Q: A lone phenylalanine is the only aromatic residue in a patch of helix and strand on our target, a bacterial Lrp/AsnC family transcriptional regulator. The binder is a nanobody, and both chains are numbered sequentially.

Target sequence: MSVEAYVFIECDHSRSREVHDKLMKIAGVKEAKIVTGPYDIIAVVAASNFKVMGEVVISKIQKLNYVKRTLTNVIME

Starting nanobody: QVQLQESGGGLVQAGGSLRLSCAASGTIRRIINSGWYRQAPGKERELVASISSDGSTNYADSVKGRFTISRDNAKNTVYLQMNSLKPEDTAVYYCAVWELINSRRMQFMYYWGQGTQVTVSS

Co-folded model of the target and the binder:
Amino acid sequence: MSVEAYVFIECDHSRSREVHDKLMKIAGVKEAKIVTGPYDIIAVVAASNFKVMGEVVISKIQKLNYVKRTLTNVIME
Amino acid sequence: QVQLQESGGGLVQAGGSLRLSCAASGTIRRIINSGWYRQAPGKERELVASISSDGSTNYADSVKGRFTISRDNAKNTVYLQMNSLKPEDTAVYYCAVWELINSRRMQFMYYWGQGTQVTVSS
Repeated sequence: MSVEAYVFIECDHSRSREVHDKLMKIAGVKEAKIVTGPYDIIAVVAASNFKVMGEVVISKIQKLNYVKRTLTNVIME
Repeated sequence: QVQLQESGGGLVQAGGSLRLSCAASGTIRRIINSGWYRQAPGKERELVASISSDGSTNYADSVKGRFTISRDNAKNTVYLQMNSLKPEDTAVYYCAVWELINSRRMQFMYYWGQGTQVTVSS
């Protein structure tokens, strides 16, 4: 029906809370958590297909201020 | 890893043209989508144009008819031809790539370039 993914988000300047709050306003972002480790936030995202995921959902995440890089792992099950 | 390098920015008078280039280097696997984004002072980064691996293009309404995105697969380079430039096109322009880095695991990486300044004087 739809595709889902975990998105690992790297932010700069210790701005994780600001980015998290903006993430939760993006359609397609189901949840997001600030985490420890090499990435700052892990989000669960959904889209109708891979093209929409990349061009619409991930693109909106990536363009947020302080977002440096994202890694998307598609959920297989 | 993929590295992205933008070039072709600069100062130009309104009505003029510029051509931006984004060269991808390093270990390149399969690029699914490439795009140009821009960010003006005090504003959020916005999509300008994108091109998918199948050649499909998408443009922001504010640039339709004036900007053309294209790709040279042999050079792993994406271009943005910007015509009829306006002062409101002034921004840092960023190249971005969405790459399938592991097809068996369905893993994707989104990369930014460092940006190139475009300034359009009136």

What kind of evidence is there?

A: Every structure and binding effect here is computed rather than measured. Each candidate carries one or two replacements in the nanobody and is compared with the parent, the best design up to that point.

Q: What does F108I+Y110L do in CDR3?

A: Predicted binding is reduced. Two aromatic side chains become aliphatic, but neither this candidate nor the starting design has a reliably modelled placement, so contacts cannot explain the difference.

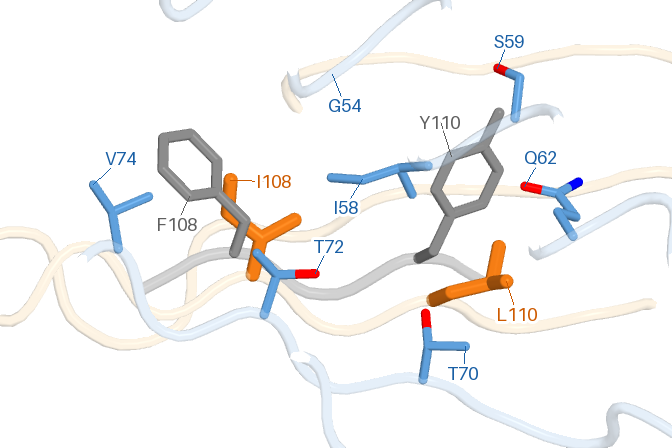
F108I+Y110L near target I58, Q62, T72 and V74, with old side chains gray, new ones orange and target residues blue. Dashes in these pictures mark polar contacts in a single prediction; the discussion ignores those that don't recur across predictions.

Q: And M106P+Y110F, in the same loop?

A: Predicted affinity rises, and this becomes the parent. A well-defined complex now appears. The binder's P106 lies against target V74 and M76 and makes a backbone hydrogen bond with V74. Its F110 rests on target I58 and Q62, with backbone hydrogen bonds to Q62 and T70. CDR3 thus pairs with a target strand. Proline may stiffen the loop, and losing the hydroxyl may suit the greasy I58, but the two effects cannot be separated.

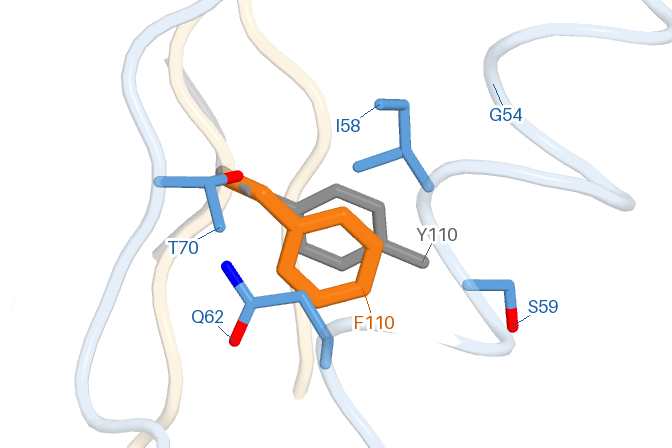
Y110F beside target I58, Q62 and T70.

Q: How does M109S fare?

A: It is disfavored by the calculation. The parent's CDR3 methionine leans on target L71, and with serine the binder's position becomes uncertain. A short polar side chain probably cannot cover that leucine.

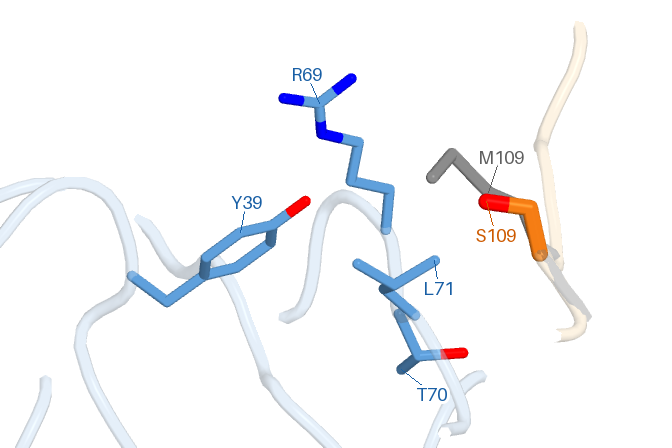
M109S near target R69, T70 and L71.

Q: What about R105I, also in CDR3?

A: Predicted affinity falls sharply, and no dependable complex remains. The arginine has no persistent contact with the target, so the interface offers no explanation. An effect on loop shape or charge is possible.

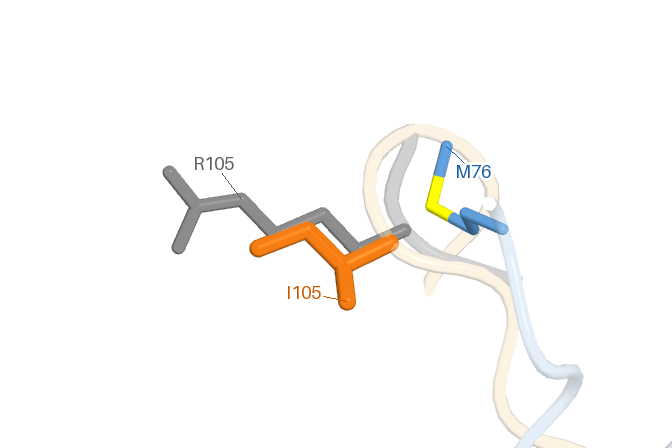
R105I near target M76.

Q: What happens with N102D+M109E?

A: Predicted binding is greatly reduced, and the docking becomes uncertain. Both replacements add negative charge to CDR3. N102 has no lasting partner on the target, while M109 covers target L71. Glutamate, like serine, would be a poor match for leucine, though the aspartate may contribute too.

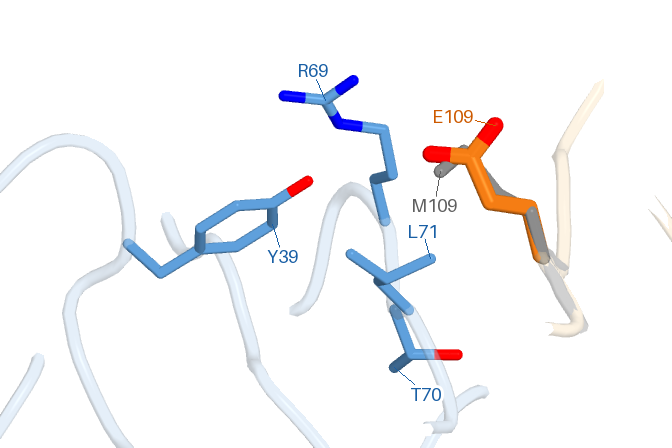
M109E beside target R69 and L71.

Q: And F108A+F110L?

A: The calculation strongly disfavors it. In the parent, F108 covers target T72 and V74 and pairs its backbone with T72, while F110 covers target I58 and Q62. Without both rings the binder finds no clear position, plausibly because too little nonpolar surface supports the strand pairing.

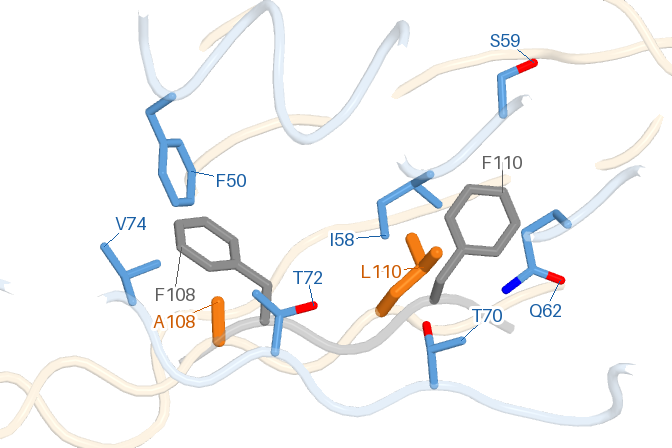
F108A+F110L near target F50, I58, Q62, T72 and V74.

Q: In CDR1, what comes of I32E+N33I?

A: Predicted binding is improved, and both replacements are carried forward. Position 32 makes no stable contact before or after. At 33, a hydrogen bond to target E55 gives way to isoleucine nestling against target G54 and E55; glycine, having no side chain, leaves room for such a group. In the binder's CDR2, S52 now touches target K51, D54 forms a salt bridge with it and S56 a hydrogen bond, although framework W112 loses its bond to the backbone of target Q62. The benefit may come from this wider resettling.

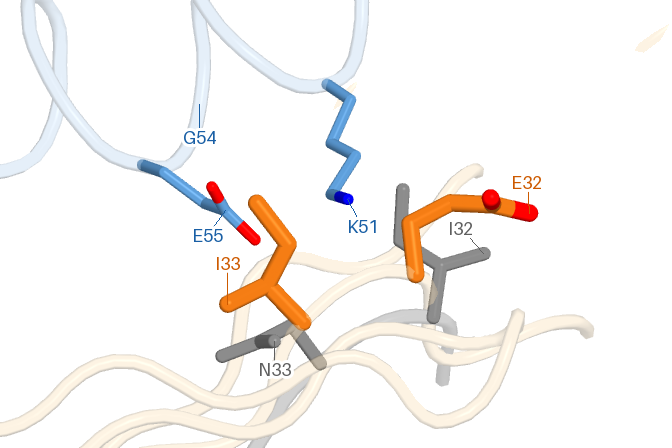
I32E+N33I near target K51, G54 and E55.

Q: Back in CDR3, what does P106Y+Q107T give?

A: Predicted affinity falls steeply. Tyrosine keeps the backbone bond to target V74 and adds contacts with F50 and M76. Threonine still touches target L71 and hydrogen-bonds to N73, but fits less closely against N73. The binder also loses its D54 salt bridge and the contact of F108 with target T72. The extra bulk may shift the loop, so reaching more residues need not help.

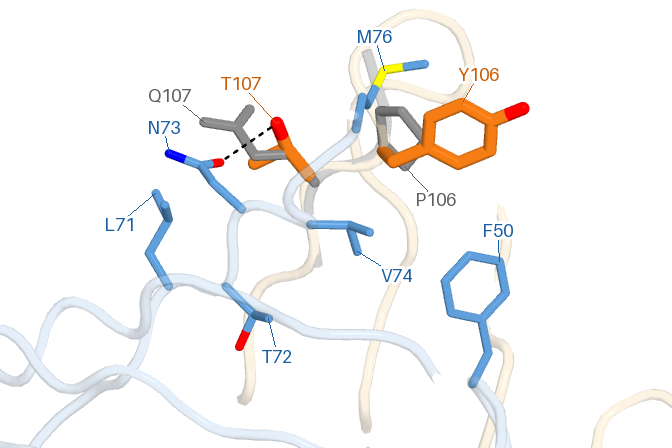
P106Y+Q107T among target F50, L71, N73, V74 and M76.

Q: How about I33H+W98I?

A: This pair is heavily disfavored by the calculation, with no trustworthy placement. The parent's W98, in CDR3, spans target M53, G54, I58 and T72, and its I33 also meets G54. A more polar residue at 33 and a much smaller one at 98 may leave that helix face poorly covered.

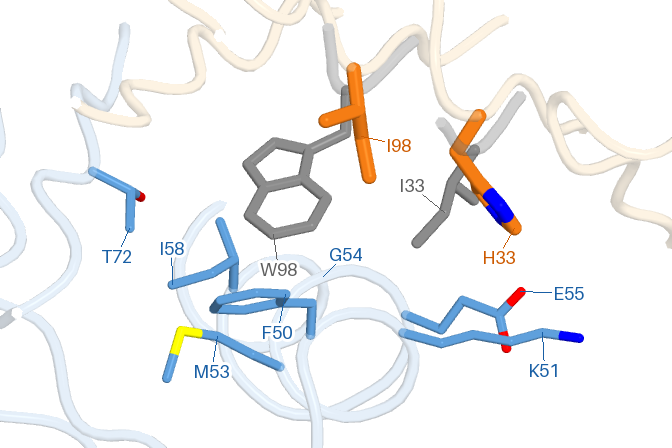
I33H+W98I around target G54, E55 and I58.

Q: What is the result for S56T+Q107L?

A: Predicted binding is much reduced. In CDR2, the serine's hydrogen bond to target K51 dwindles to a glancing touch from threonine. In CDR3, leucine still lies on target L71 and N73 but cannot make glutamine's hydrogen bond to N73. The binder's Y37 gains contact with target S59, while F110 loses its backbone pairing with T70. The lost hydrogen bonds are a likely cost.

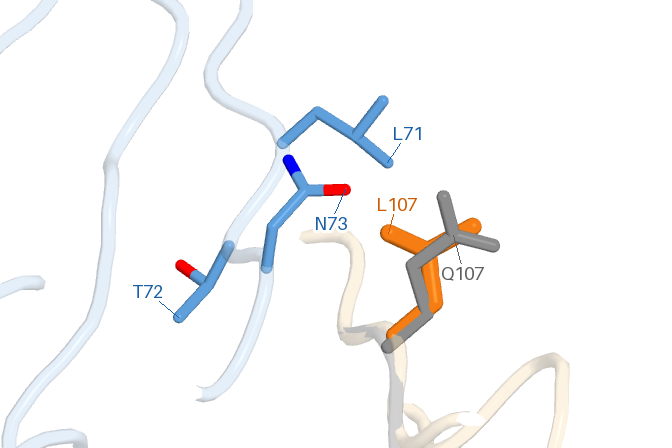
Q107L beside target L71, T72 and N73.

Q: And S52L+W98M?

A: There is a large fall in predicted affinity, and the complex is no longer well defined. The binder's S52 touches target K51 and hydrogen-bonds to E55, a bond leucine cannot offer. Methionine at 98 replaces a flat ring over target G54 and I58 with a flexible chain. Either could be responsible.

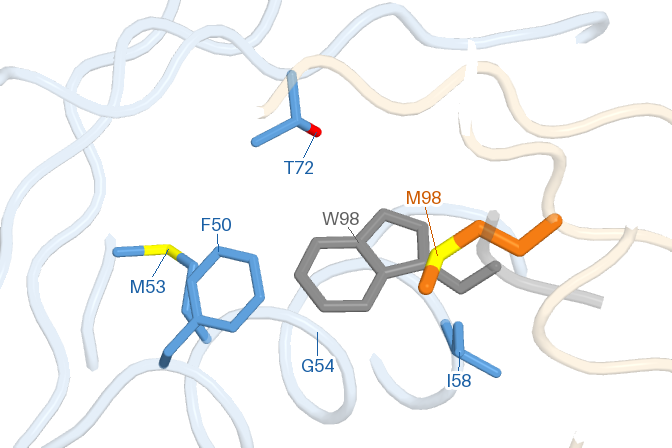
W98M near target M53, G54, I58 and T72.

Q: What does S52T+F108L do?

A: Predicted binding is reduced. Threonine at 52 holds neither of serine's contacts with target K51 and E55. Leucine at 108 keeps the backbone bond to target T72 and still reaches F50, but loses the ring's contacts with T72 and V74. The binder's D54 and S56 also let go of K51, and its Y37 loses a hydrogen bond to target S59. Even conservative replacements seem to loosen this fit.

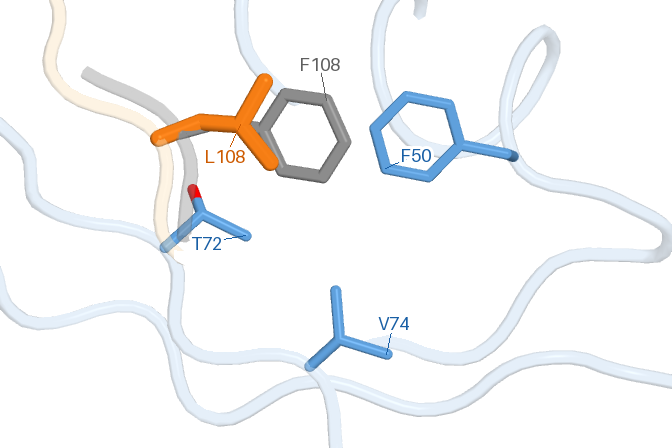
F108L beside target F50, T72 and V74.

Q: How does P106L+F108I compare?

A: The calculation disfavors it by a wide margin and cannot place it reliably. In the parent, these two residues make the backbone bonds to target V74 and T72. Losing proline's rigidity and phenylalanine's broad face may undermine that pairing, even though both newcomers are hydrophobic.

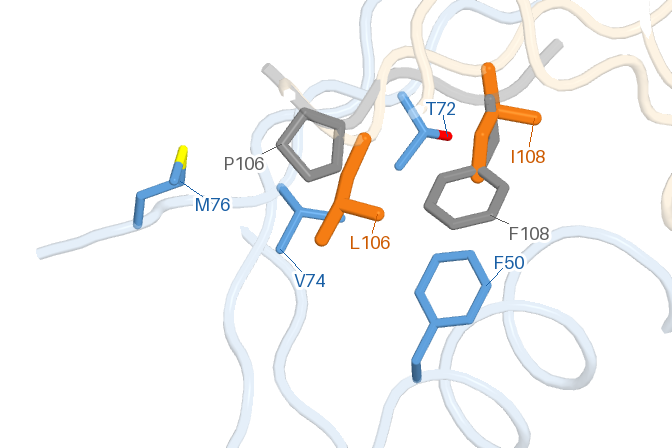
P106L+F108I near target F50, T72, V74 and M76.

Q: What about W98F?

A: Predicted affinity rises markedly, making this the new parent. Phenylalanine keeps tryptophan's contacts with target G54 and I58 and gives up M53 and T72. The binder's I33 shifts from target G54 toward K51, which S52 leaves. Framework Y37 now lies against target S59 and hydrogen-bonds to the backbone of E55 instead of to S59. This single replacement suggests that a smaller ring lets the nanobody seat better on the helix.

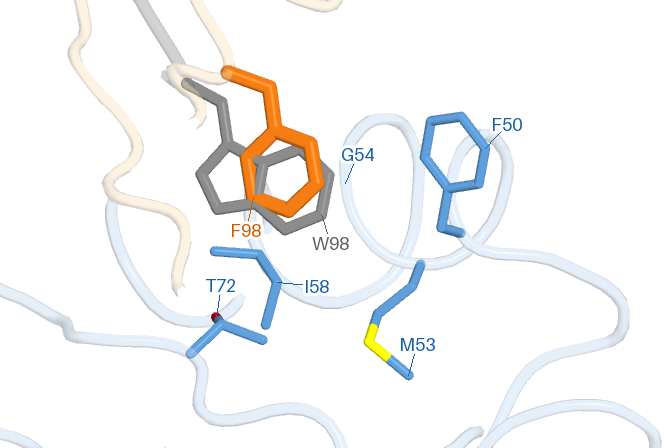
W98F near target M53, G54, I58 and T72.

Q: And E32R+F110I?

A: Predicted binding is sharply reduced. The binder's E32 only grazes target F50, and arginine finds no regular partner. Isoleucine at 110 keeps target I58 and Q62 and adds V57, but loses S59 and the hydrogen bond to Q62. A few contacts form elsewhere, yet framework R45 leaves target K63, L47 leaves E55, and Y37 loses its bond to the E55 backbone. The branched side chain may tilt the binder, though the charge reversal could also matter.

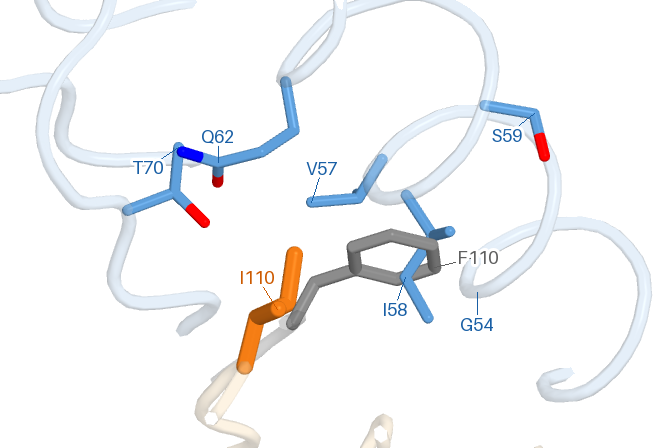
F110I beside target V57, I58, S59 and Q62.

Q: What follows from F98L+Y111D?

A: It is strongly disfavored by the calculation, and its position is unresolved. The binder loses the ring over target G54 and I58, along with a CDR3 tyrosine that just brushes target Q62. As with isoleucine and methionine, a nonaromatic residue at 98 may cover the helix poorly, but each comes with a second replacement.

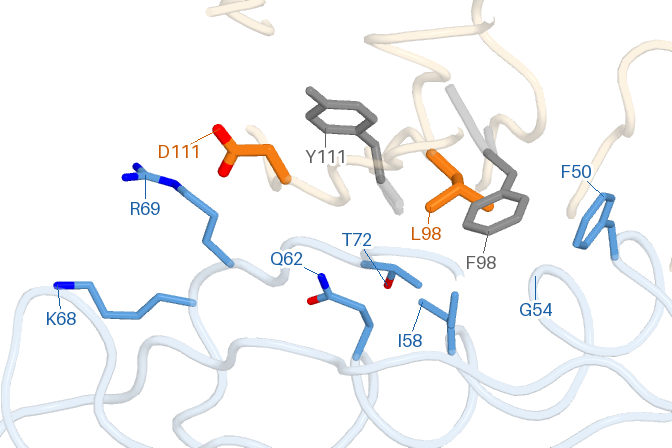
F98L+Y111D near target G54, I58, Q62 and R69.

Q: How does I101D+F110L come out?

A: Predicted affinity falls a long way, with no settled complex. In CDR3, I101 has only a marginal contact with target L71, whereas F110 lies across target I58, S59 and Q62. Losing that ring is a plausible cause, as is putting a charge near the leucine.

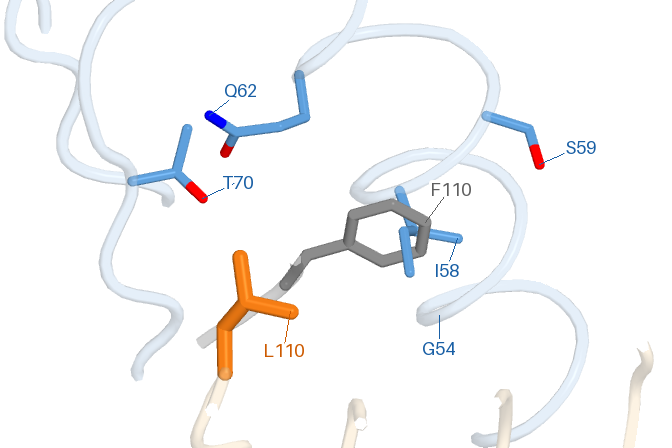
F110L near target I58, S59 and Q62.

Q: And Q107T+F108K?

A: Predicted binding is greatly reduced, and the arrangement becomes uncertain. The parent's Q107 touches target L71 and hydrogen-bonds to N73, while F108 pairs with target T72 and covers V74. Threonine can keep that hydrogen bond, as it does alongside P106Y, so a charged lysine on a nonpolar patch is the likelier problem, although it is not tested alone.

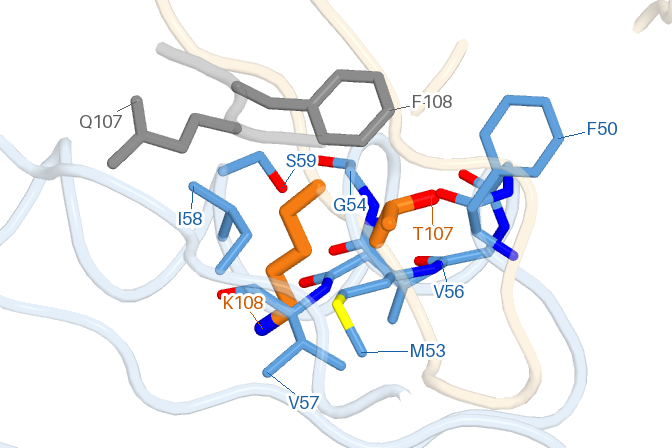
Q107T+F108K laid onto the parent's pose, with target F50, G54 and I58 among the residues drawn.

Q: Which design is best overall?

A: The one carrying I32E+N33I+W98F+M106P+Y110F. Its predicted binding is greatly improved over the start, and its interface is modelled with confidence.

Final nanobody: QVQLQESGGGLVQAGGSLRLSCAASGTIRRIEISGWYRQAPGKERELVASISSDGSTNYADSVKGRFTISRDNAKNTVYLQMNSLKPEDTAVYYCAVFELINSRRPQFMFYWGQGTQVTVSS

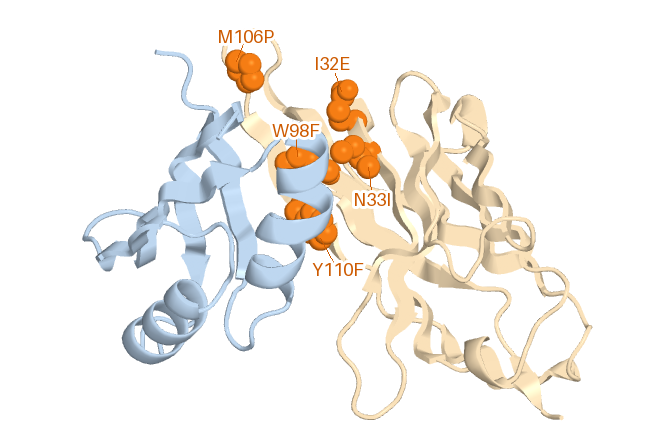
The whole final complex, with the target pale blue, the binder pale orange and side chains that differ from the start as orange spheres.

Q: What does this target want from a binder?

A: Along the target's strand, the predictions favor a CDR3 that pairs backbone to backbone with T72 and V74. That stretch of binder does best with a compact proline at 106, a glutamine at 107 to hydrogen-bond to target N73, and a phenylalanine at 108 over target V74. At 109, beside target R69 and L71, methionine is preferred to serine.

On the helix, they favor phenylalanine at binder 98, over target G54 and I58, and at 110, over I58, S59 and Q62. The binder's I33 meets target F50, K51 and E55. Its Y37 and S50 hydrogen-bond to E55, and framework R45, L47 and W112 complete the contact from E55 to K63.

The calculation argues against replacing the three phenylalanines with aliphatic or charged residues, enlarging 98 or 106, adding acids to CDR3, or swapping R105 for isoleucine. Most of these warnings rest on paired replacements; the preferences for F98, R105 and M109 have the most direct support.